Q: The target is Ribosomal protein/NADH dehydrogenase domain-containing protein from Malassezia: MARGARHAATVRAAIAALQADAPAHHMPALTQLVFHVPHKLDNPRLWDLMRRQLPKVVYANPQVDVQVAPTQPNEATSVRVHFANMPERTIVLGDKPASEILRELRTMGRFAHEQR

The starting nanobody, numbered sequentially along its chain, is: QVQLQESGGGLVQAGGSLRLSCAASGSTLRLRTMGWYRQAPGKEREFVAGIDAFGDTDYADSVKGRFTISRDNAKNTVYLQMNSLKPEDTAVYYCAVARKYLGGIVLILRSGYNYWGQGTQVTVSS

Predicted complex (target, then binder):
């Protein structure tokens, strides 16, 4: 049976894709992301961010801790972004597509890196 | 830290069913990938099933179609429904949880599980 070989090939392909993307997501000063999200993940943009995009960031930054907390009623969905060398920042998710949220995060990460 | 306690193991005849539960304490499992592994005497621990925060599942070929993994985040619990049990399913079953949030990557890799339970014995008689 080639089941082990097929699984190993699948693992290699997934790692290769993550490795190819990793340089664009490297943020050595990033330490923690705290997501404030509703109990139901029924927002397609949030779903795409959490399911497909965020793992790329976490893979590229093994030092980063991710925590999730529920929003309060009427609280906007957001992510609090922690860097080792500057004050916490907040990205309000609102109607933003995942690509814009990631762009904001990467911009913060480049700024934090340059501040050393 | 997360502490995991499995339950629901026991002795069952071939063709029977068991439902394993894994209760977590000390921390929430929300958005964590969770899984089940098993180890028979004299064999290496092997992957059985995994489930991510979004409901995507992965199963070892040997249990696909017979076992179902599920989770209840409100109860901080993951389950393994085991149907059509065979003597070769006899093993100690371990609950496992990934500490880091890696989403579906943990399912694809079948690795990255950092928290382990004590195990529960499942014995399937012929």
């Amino acid at each position: 049976m080639a089941r082990g070989a097929r699984h190993a090939a699948t693992v290699r392909a997934a790692i290769a894709a993550l490795q190819a993307d990793a340089p664009a997501h490297h943020m050595p000063a990033l330490t923690q992301l705290v997501f404030h999200v509703p109990h139901k993940l029924d927002n397609p943009r949030l779903w795409d961010l959490m399911r497909r995009q965020l793992p790329k960031v976490v893979y590229a930054n093994p030092q980063v801790d991710v925590q999730v907390a529920p929003t309060q009623p009427n609280e906007a969905t957001s992510v609090r972004v922690h860097f080792a060398n500057m004050p916490e920042r907040t990205i309000v998710l609102g109607d933003k597509p995942a690509s814009e949220i990631l762009r904001e995060l990467r911009t913060m990460g480049r700024f934090a890196h340059e501040q050393r | 830290q997360v502490q995991l306690q499995e339950s629901g193991g026991g002795l069952v005849q071939a063709g029977g069913s068991l439902r394993l539960s894994c209760a977590a304490s000390g921390s929430t499992l929300r958005l964590r990938t969770m899984g089940w592994y098993r180890q028979a005497p004299g064999k290496e621990r092997e992957f059985v099933a995994g489930i991510d925060a979004f409901g995507d599942t992965d199963y070892a070929d040997s249990v696909k179609g017979r076992f179902t993994i599920s989770r209840d985040n409100a109860k901080n619990t993951v389950y393994l429904q085991m149907n059509s049990l065979k003597p070769e399913d006899t093993a100690v079953y371990y609950c496992a949880v990934a500490r880091k949030y890696l989403g579906g990557i943990v399912l694809i890799l079948r690795s990255g599980y950092n928290y382990w339970g004590q195990g529960t014995q499942v014995t399937v008689s012929s």

A: All structures and binding outcomes here are computed rather than measured.

Q: True or false: changing the binder's aspartate 56 to tryptophan and tyrosine 101 to histidine improves predicted binding.

A: False, it is predicted to underperform. Originally, Asp56 forms a salt bridge with target Arg51, while Tyr101 hydrogen-bonds to the target's Met50 backbone and rests against Met50, Leu54 and Val66. The variant has no reliable pose, so either substitution could be responsible. The starting design remains the incumbent.

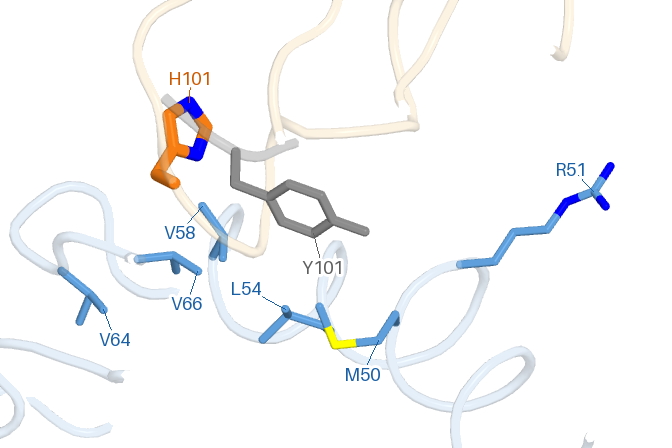
Tyrosine 101 to histidine, overlaid on the earlier pose near target Met50, Leu54 and Val66, with the old side chain gray, the new orange and target residues blue. Each close-up shows one of several predicted models, with close polar atoms joined by dashes; the discussion ignores those that don't recur across predictions.

Q: Does aspartate 56 to asparagine, with tyrosine 101 to histidine, undermine what the incumbent does well?

A: Yes, it undermines predicted binding, and the pose is again uncertain. Asparagine keeps aspartate's size but lacks the charge that pairs with target Arg51. Histidine offers less hydrophobic surface than tyrosine, which may also matter.

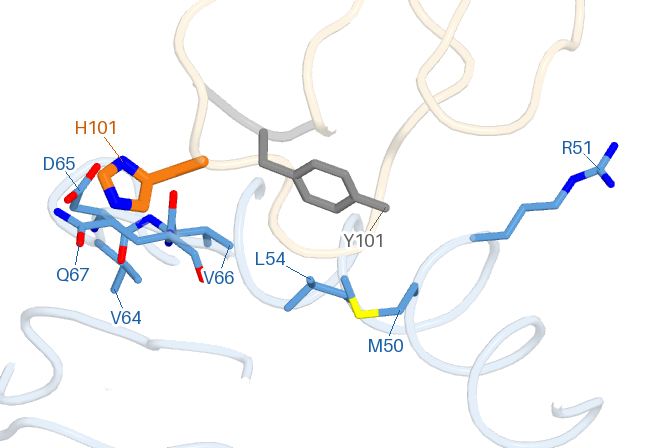
Tyrosine 101 to histidine, overlaid on the earlier pose near target Met50, Val66 and Gln67.

Q: Tell me whether phenylalanine 54 to isoleucine with aspartate 56 to glycine gains or loses predicted affinity.

A: It loses predicted affinity. The incumbent's Phe54 lies against target Trp47, Met50 and Arg51. The variant cannot be placed confidently, but removing both the ring and the neighboring salt bridge plausibly loosens the hold on that helix.

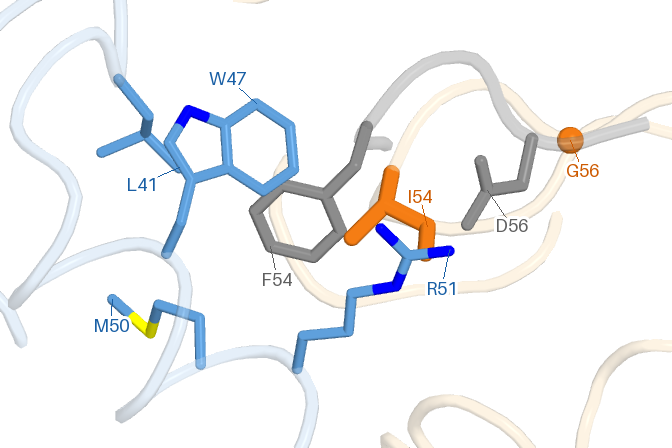
Phenylalanine 54 to isoleucine and aspartate 56 to glycine, beside target Trp47, Met50 and Arg51.

Q: Judge arginine 30 to histidine with phenylalanine 54 to glutamine: does predicted binding drop?

A: Yes, it is predicted to drop. The incumbent's Arg30 hydrogen-bonds to the backbone of target Pro38 and His39. Histidine may be too short for that, and polar glutamine may suit the Phe54 site poorly, though no dependable pose confirms either idea.

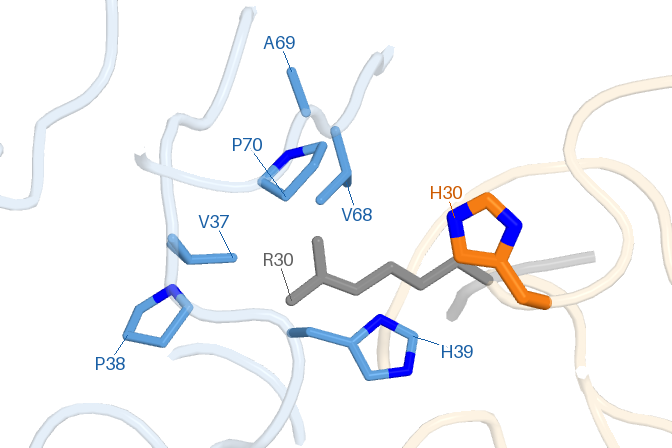
Arginine 30 to histidine, near target Pro38 and His39.

Q: Does leucine 31 to phenylalanine with methionine 34 to threonine improve modelled binding, or is it a liability?

A: It greatly improves modelled binding, and this design becomes the incumbent. Leu31 touches target Met50 and Val68, whereas Phe31 spreads across target Val37, Leu41, Val68, Ala69 and Pro70. Along the target's strand, new hydrogen bonds involving backbone join binder Arg99 to Gln67 and binder Tyr101 to Val66. Position 34 makes no lasting contact either way, so the ring's fit to a hydrophobic patch is the likelier cause, although it is not isolated.

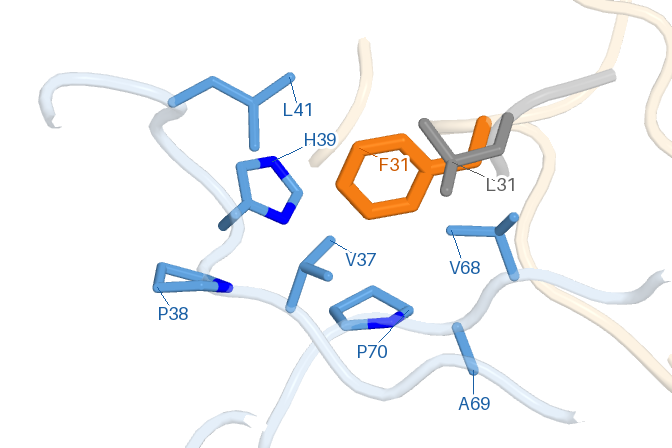
Leucine 31 to phenylalanine, among target Val37, Leu41, Val68 and Pro70.

Q: How does predicted binding shift, if at all, with leucine 102 to glutamine and isoleucine 108 to phenylalanine?

A: It shifts downward in the prediction. Polar Gln102 gives up leucine's contact with target Val58. Phe108 reaches target Val11 as well as Ala14, but the binder moves and its Arg30 lets go of target His39. The losses seem to outweigh the additions.

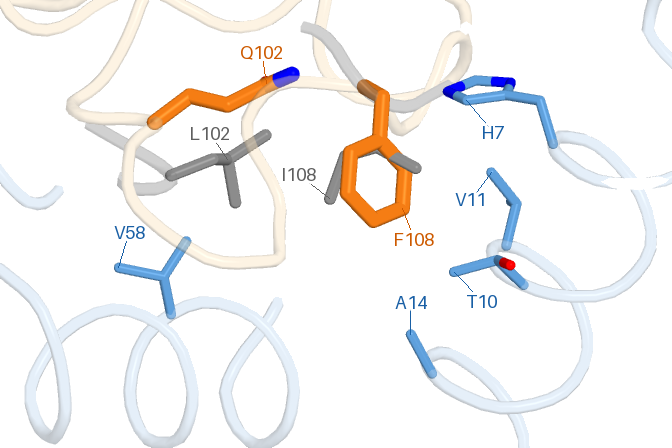
Leucine 102 to glutamine and isoleucine 108 to phenylalanine, with target Val11, Ala14 and Val58.

Q: True or false: phenylalanine 31 to tryptophan with aspartate 56 to phenylalanine would outperform the incumbent.

A: False, it is expected to underperform. Trp31 keeps target Val37, Leu41 and Val68 but loses Ala69 and Pro70, so the bigger ring covers less of the patch. Phe56 leans on target Trp47 and Arg51, which may not repay the missing salt bridge.

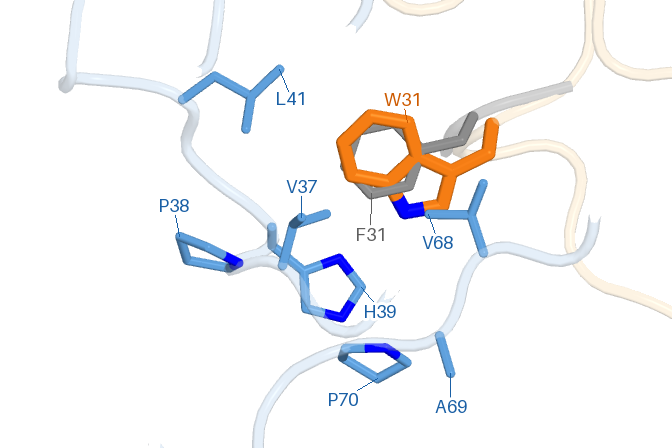
Phenylalanine 31 to tryptophan, near target Val37, Val68, Ala69 and Pro70.

Q: Do arginine 99 to glutamine and glycine 103 to tryptophan undermine the incumbent?

A: Yes, predicted binding suffers badly. Arg99 has a salt bridge to target Asp65 and a backbone hydrogen bond with Gln67, and neutral Gln99 keeps neither. Trp103 meets target Val58 and Tyr59 where glycine only grazes Pro55, but binder Phe31 and Phe54 lose some packing. Lost charge and added bulk could both contribute.

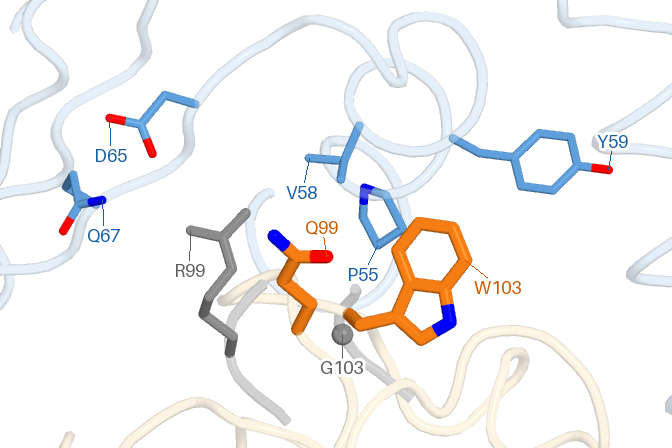
Arginine 99 to glutamine and glycine 103 to tryptophan, with target Val58, Tyr59, Asp65 and Gln67.

Q: Does a design with arginine 32 to tyrosine and tyrosine 101 to serine gain or lose computed affinity?

A: It loses a great deal of computed affinity. Position 32 only brushes the target either way. Small Ser101 loses tyrosine's hydrogen bonds and its packing against target Met50, Leu54, Val66 and Val68. Binder Leu102 takes over some of that surface, apparently an inadequate replacement for the ring.

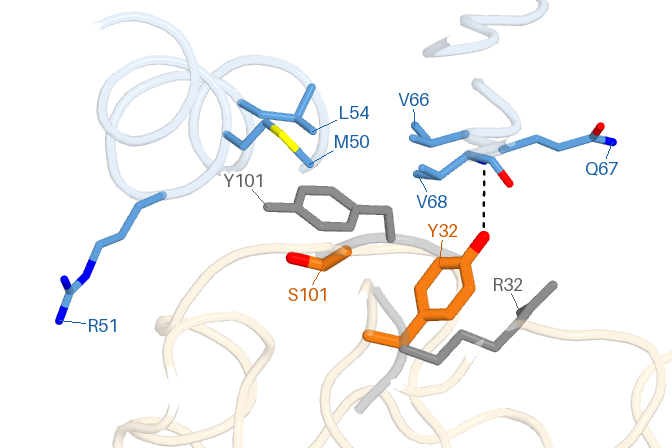
Arginine 32 to tyrosine and tyrosine 101 to serine, near target Met50, Leu54, Val66 and Gln67.

Q: Judge aspartate 56 to arginine with isoleucine 105 to leucine: does modelled binding drop?

A: Yes, modelled binding drops sharply, leaving no trustworthy pose. Arg56 replaces the partner of target Arg51 with a like charge, so repulsion is a reasonable guess. Leucine might also disturb the fit of Ile105 against target Leu18.

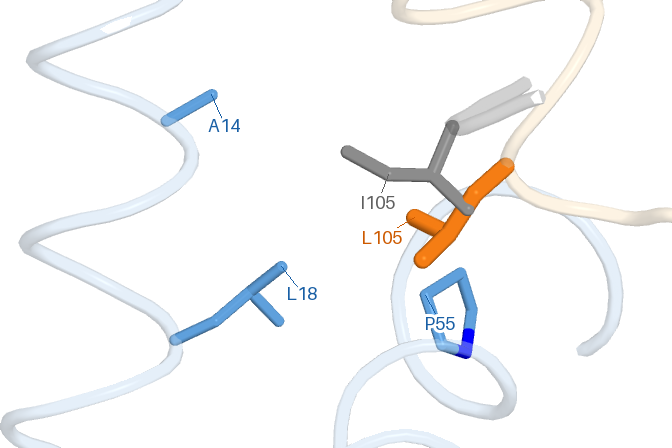
Isoleucine 105 to leucine, beside target Ala14, Leu18 and Pro55.

Q: Is lysine 100 to arginine with isoleucine 108 to leucine an improvement or a liability?

A: It improves predicted binding, and both substitutions carry forward. Lys100 hydrogen-bonds to the backbone of target Pro62 and Val64. Arg100 bonds to that of Val58, Asn61 and Val64 while lying against Val58 and Pro62. Its broad guanidinium group probably suits the carbonyls where the helix ends. Leu108 keeps target Ala14 and adds Val11, so it may share the credit.

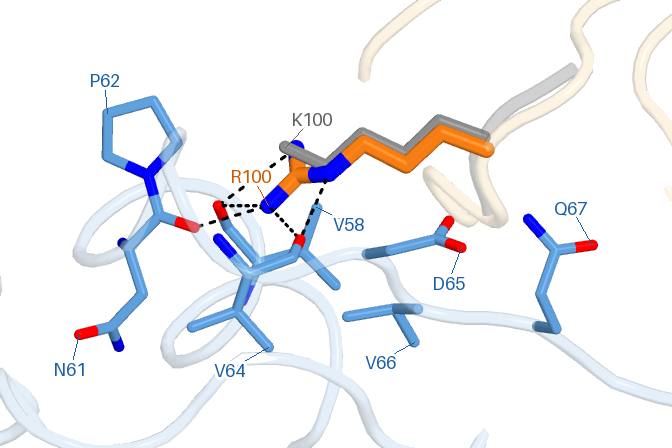
Lysine 100 to arginine, near target Val58, Asn61, Pro62 and Val64.

Q: Can you tell me how predicted binding shifts with tyrosine 101 to isoleucine and leucine 108 to phenylalanine?

A: It is predicted to shift far downward. Ile101 touches only target Val66 and Gln67, without tyrosine's hydrogen bonds or its reach to the helix. The pose changes, and Phe108 loses leucine's hold on target Val11 and Ala14. Hydrophobic character alone seems insufficient at these positions.

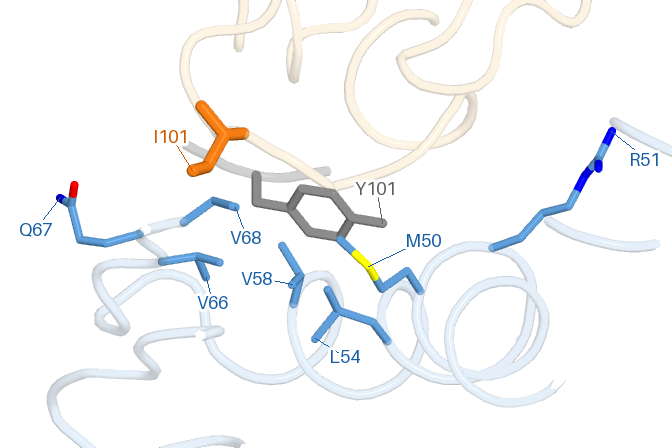
Tyrosine 101 to isoleucine, with target Met50, Leu54, Val66 and Gln67.

Q: True or false: phenylalanine 54 to asparagine with arginine 100 to phenylalanine would beat the incumbent.

A: False, it is predicted to fall far behind. There is no convincing pose to explain why. However, Phe100 has no side-chain donors for the target's backbone, and small, polar Asn54 is unlikely to cover target Leu41, Trp47, Met50 and Arg51 as phenylalanine does.

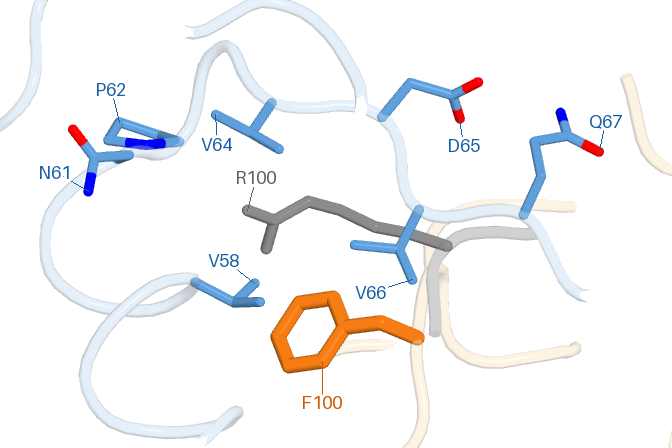
Arginine 100 to phenylalanine, near target Val58, Asn61 and Val64.

Q: Do isoleucine 105 to valine and leucine 108 to proline undermine what the incumbent does well?

A: Yes, they severely undermine modelled binding. Ile105 sits against target Leu18, Pro55 and Tyr59, and Leu108 against target Val11 and Ala14. Neither replacement holds a steady contact, and the binder repositions. Valine may be too short, while proline may distort the CDR3 loop.

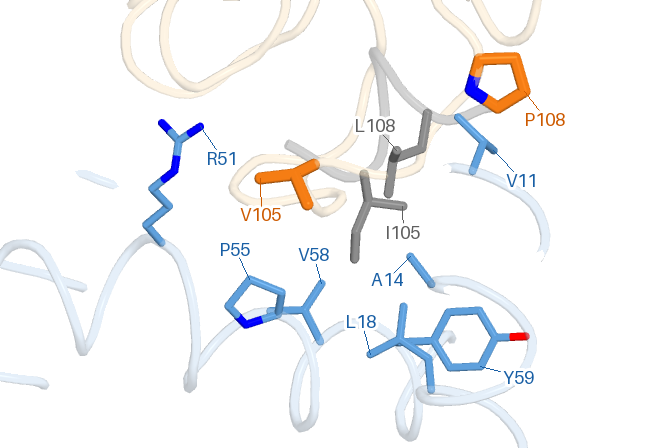
Isoleucine 105 to valine and leucine 108 to proline, with target Val11, Ala14, Leu18 and Tyr59.

Q: Tell me whether alanine 53 to phenylalanine with leucine 107 to glycine gains or loses predicted affinity.

A: It gains predicted affinity and becomes the incumbent. Ala53 has no stable contact, whereas Phe53 reaches target Val37, Leu41 and Val68. The pose adjusts: binder Phe31 gives up target Leu41, and binder Tyr101 adds target Pro55 and Val58. Fuller coverage of the hydrophobic patch is a plausible cause. Position 107 has no lasting contact before or after, though glycine could help the loop settle.

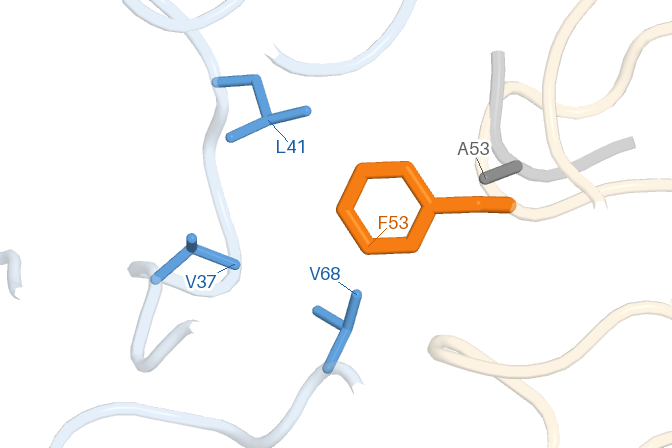
Alanine 53 to phenylalanine, beside target Val37, Leu41 and Val68.

Q: Judge arginine 99 to histidine with tyrosine 101 to valine: does computed binding drop?

A: Yes, computed binding drops steeply. His99 loses the salt bridge to target Asp65 and merely skims Pro62. In the altered pose, Val101 retains only packing against target Val66. Removing a charge pair together with a broad aromatic contact probably explains the loss.

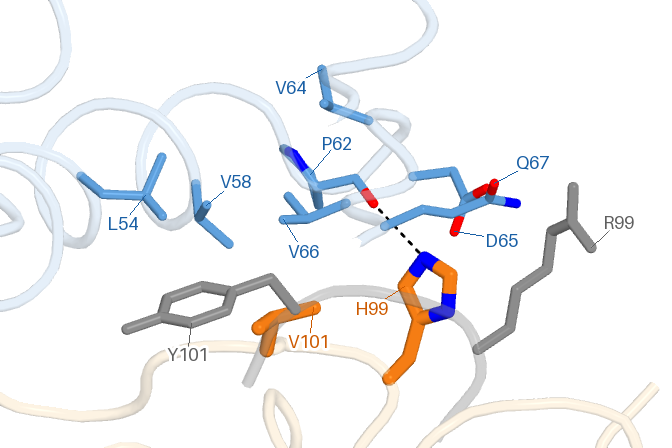
Arginine 99 to histidine and tyrosine 101 to valine, near target Leu54, Pro62, Asp65 and Val66.

Q: Which design is best overall?

A: It combines leucine 31 to phenylalanine, methionine 34 to threonine, alanine 53 to phenylalanine, lysine 100 to arginine, leucine 107 to glycine and isoleucine 108 to leucine. Its interface is confidently modelled, and it is predicted to bind far better than the start. Its sequence is: QVQLQESGGGLVQAGGSLRLSCAASGSTLRFRTTGWYRQAPGKEREFVAGIDFFGDTDYADSVKGRFTISRDNAKNTVYLQMNSLKPEDTAVYYCAVARRYLGGIVGLLRSGYNYWGQGTQVTVSS

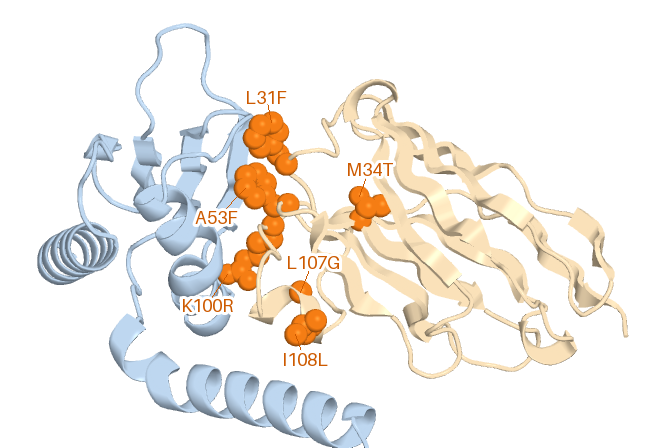
The whole final complex, with the target pale blue, the binder pale orange and side chains that differ from the start as orange spheres.

Q: What does this target want from a binder?

A: The predictions favor aromatic rings on its hydrophobic surfaces, although substitutions come in pairs, so individual roles are inferred. Binder Phe31 and Phe53 share the patch around target Val37, and binder Phe54 covers target Trp47 and Met50. Binder Tyr101 spans helix and strand, hydrogen-bonding to the backbone of target Met50 and Val66.

Around that core, they favor binder Asp56 opposite target Arg51, binder Arg99 opposite target Asp65, and arginines at binder positions 30 and 100 to engage the target's backbone. Aliphatic side chains such as binder Ile105 and Leu108 suit the target helix bearing Val11 and Leu18.

They disfavor designs that replace Tyr101 or Phe54, break either salt bridge, or pair a shorter residue at 105 with proline at 108. Bulk alone is no guide: designs with tryptophan at 31, 56 or 103, or phenylalanine at 108, all have poorer predicted binding. The favored additions extend hydrophobic coverage or backbone hydrogen bonding while keeping the aromatic core and both charge pairs.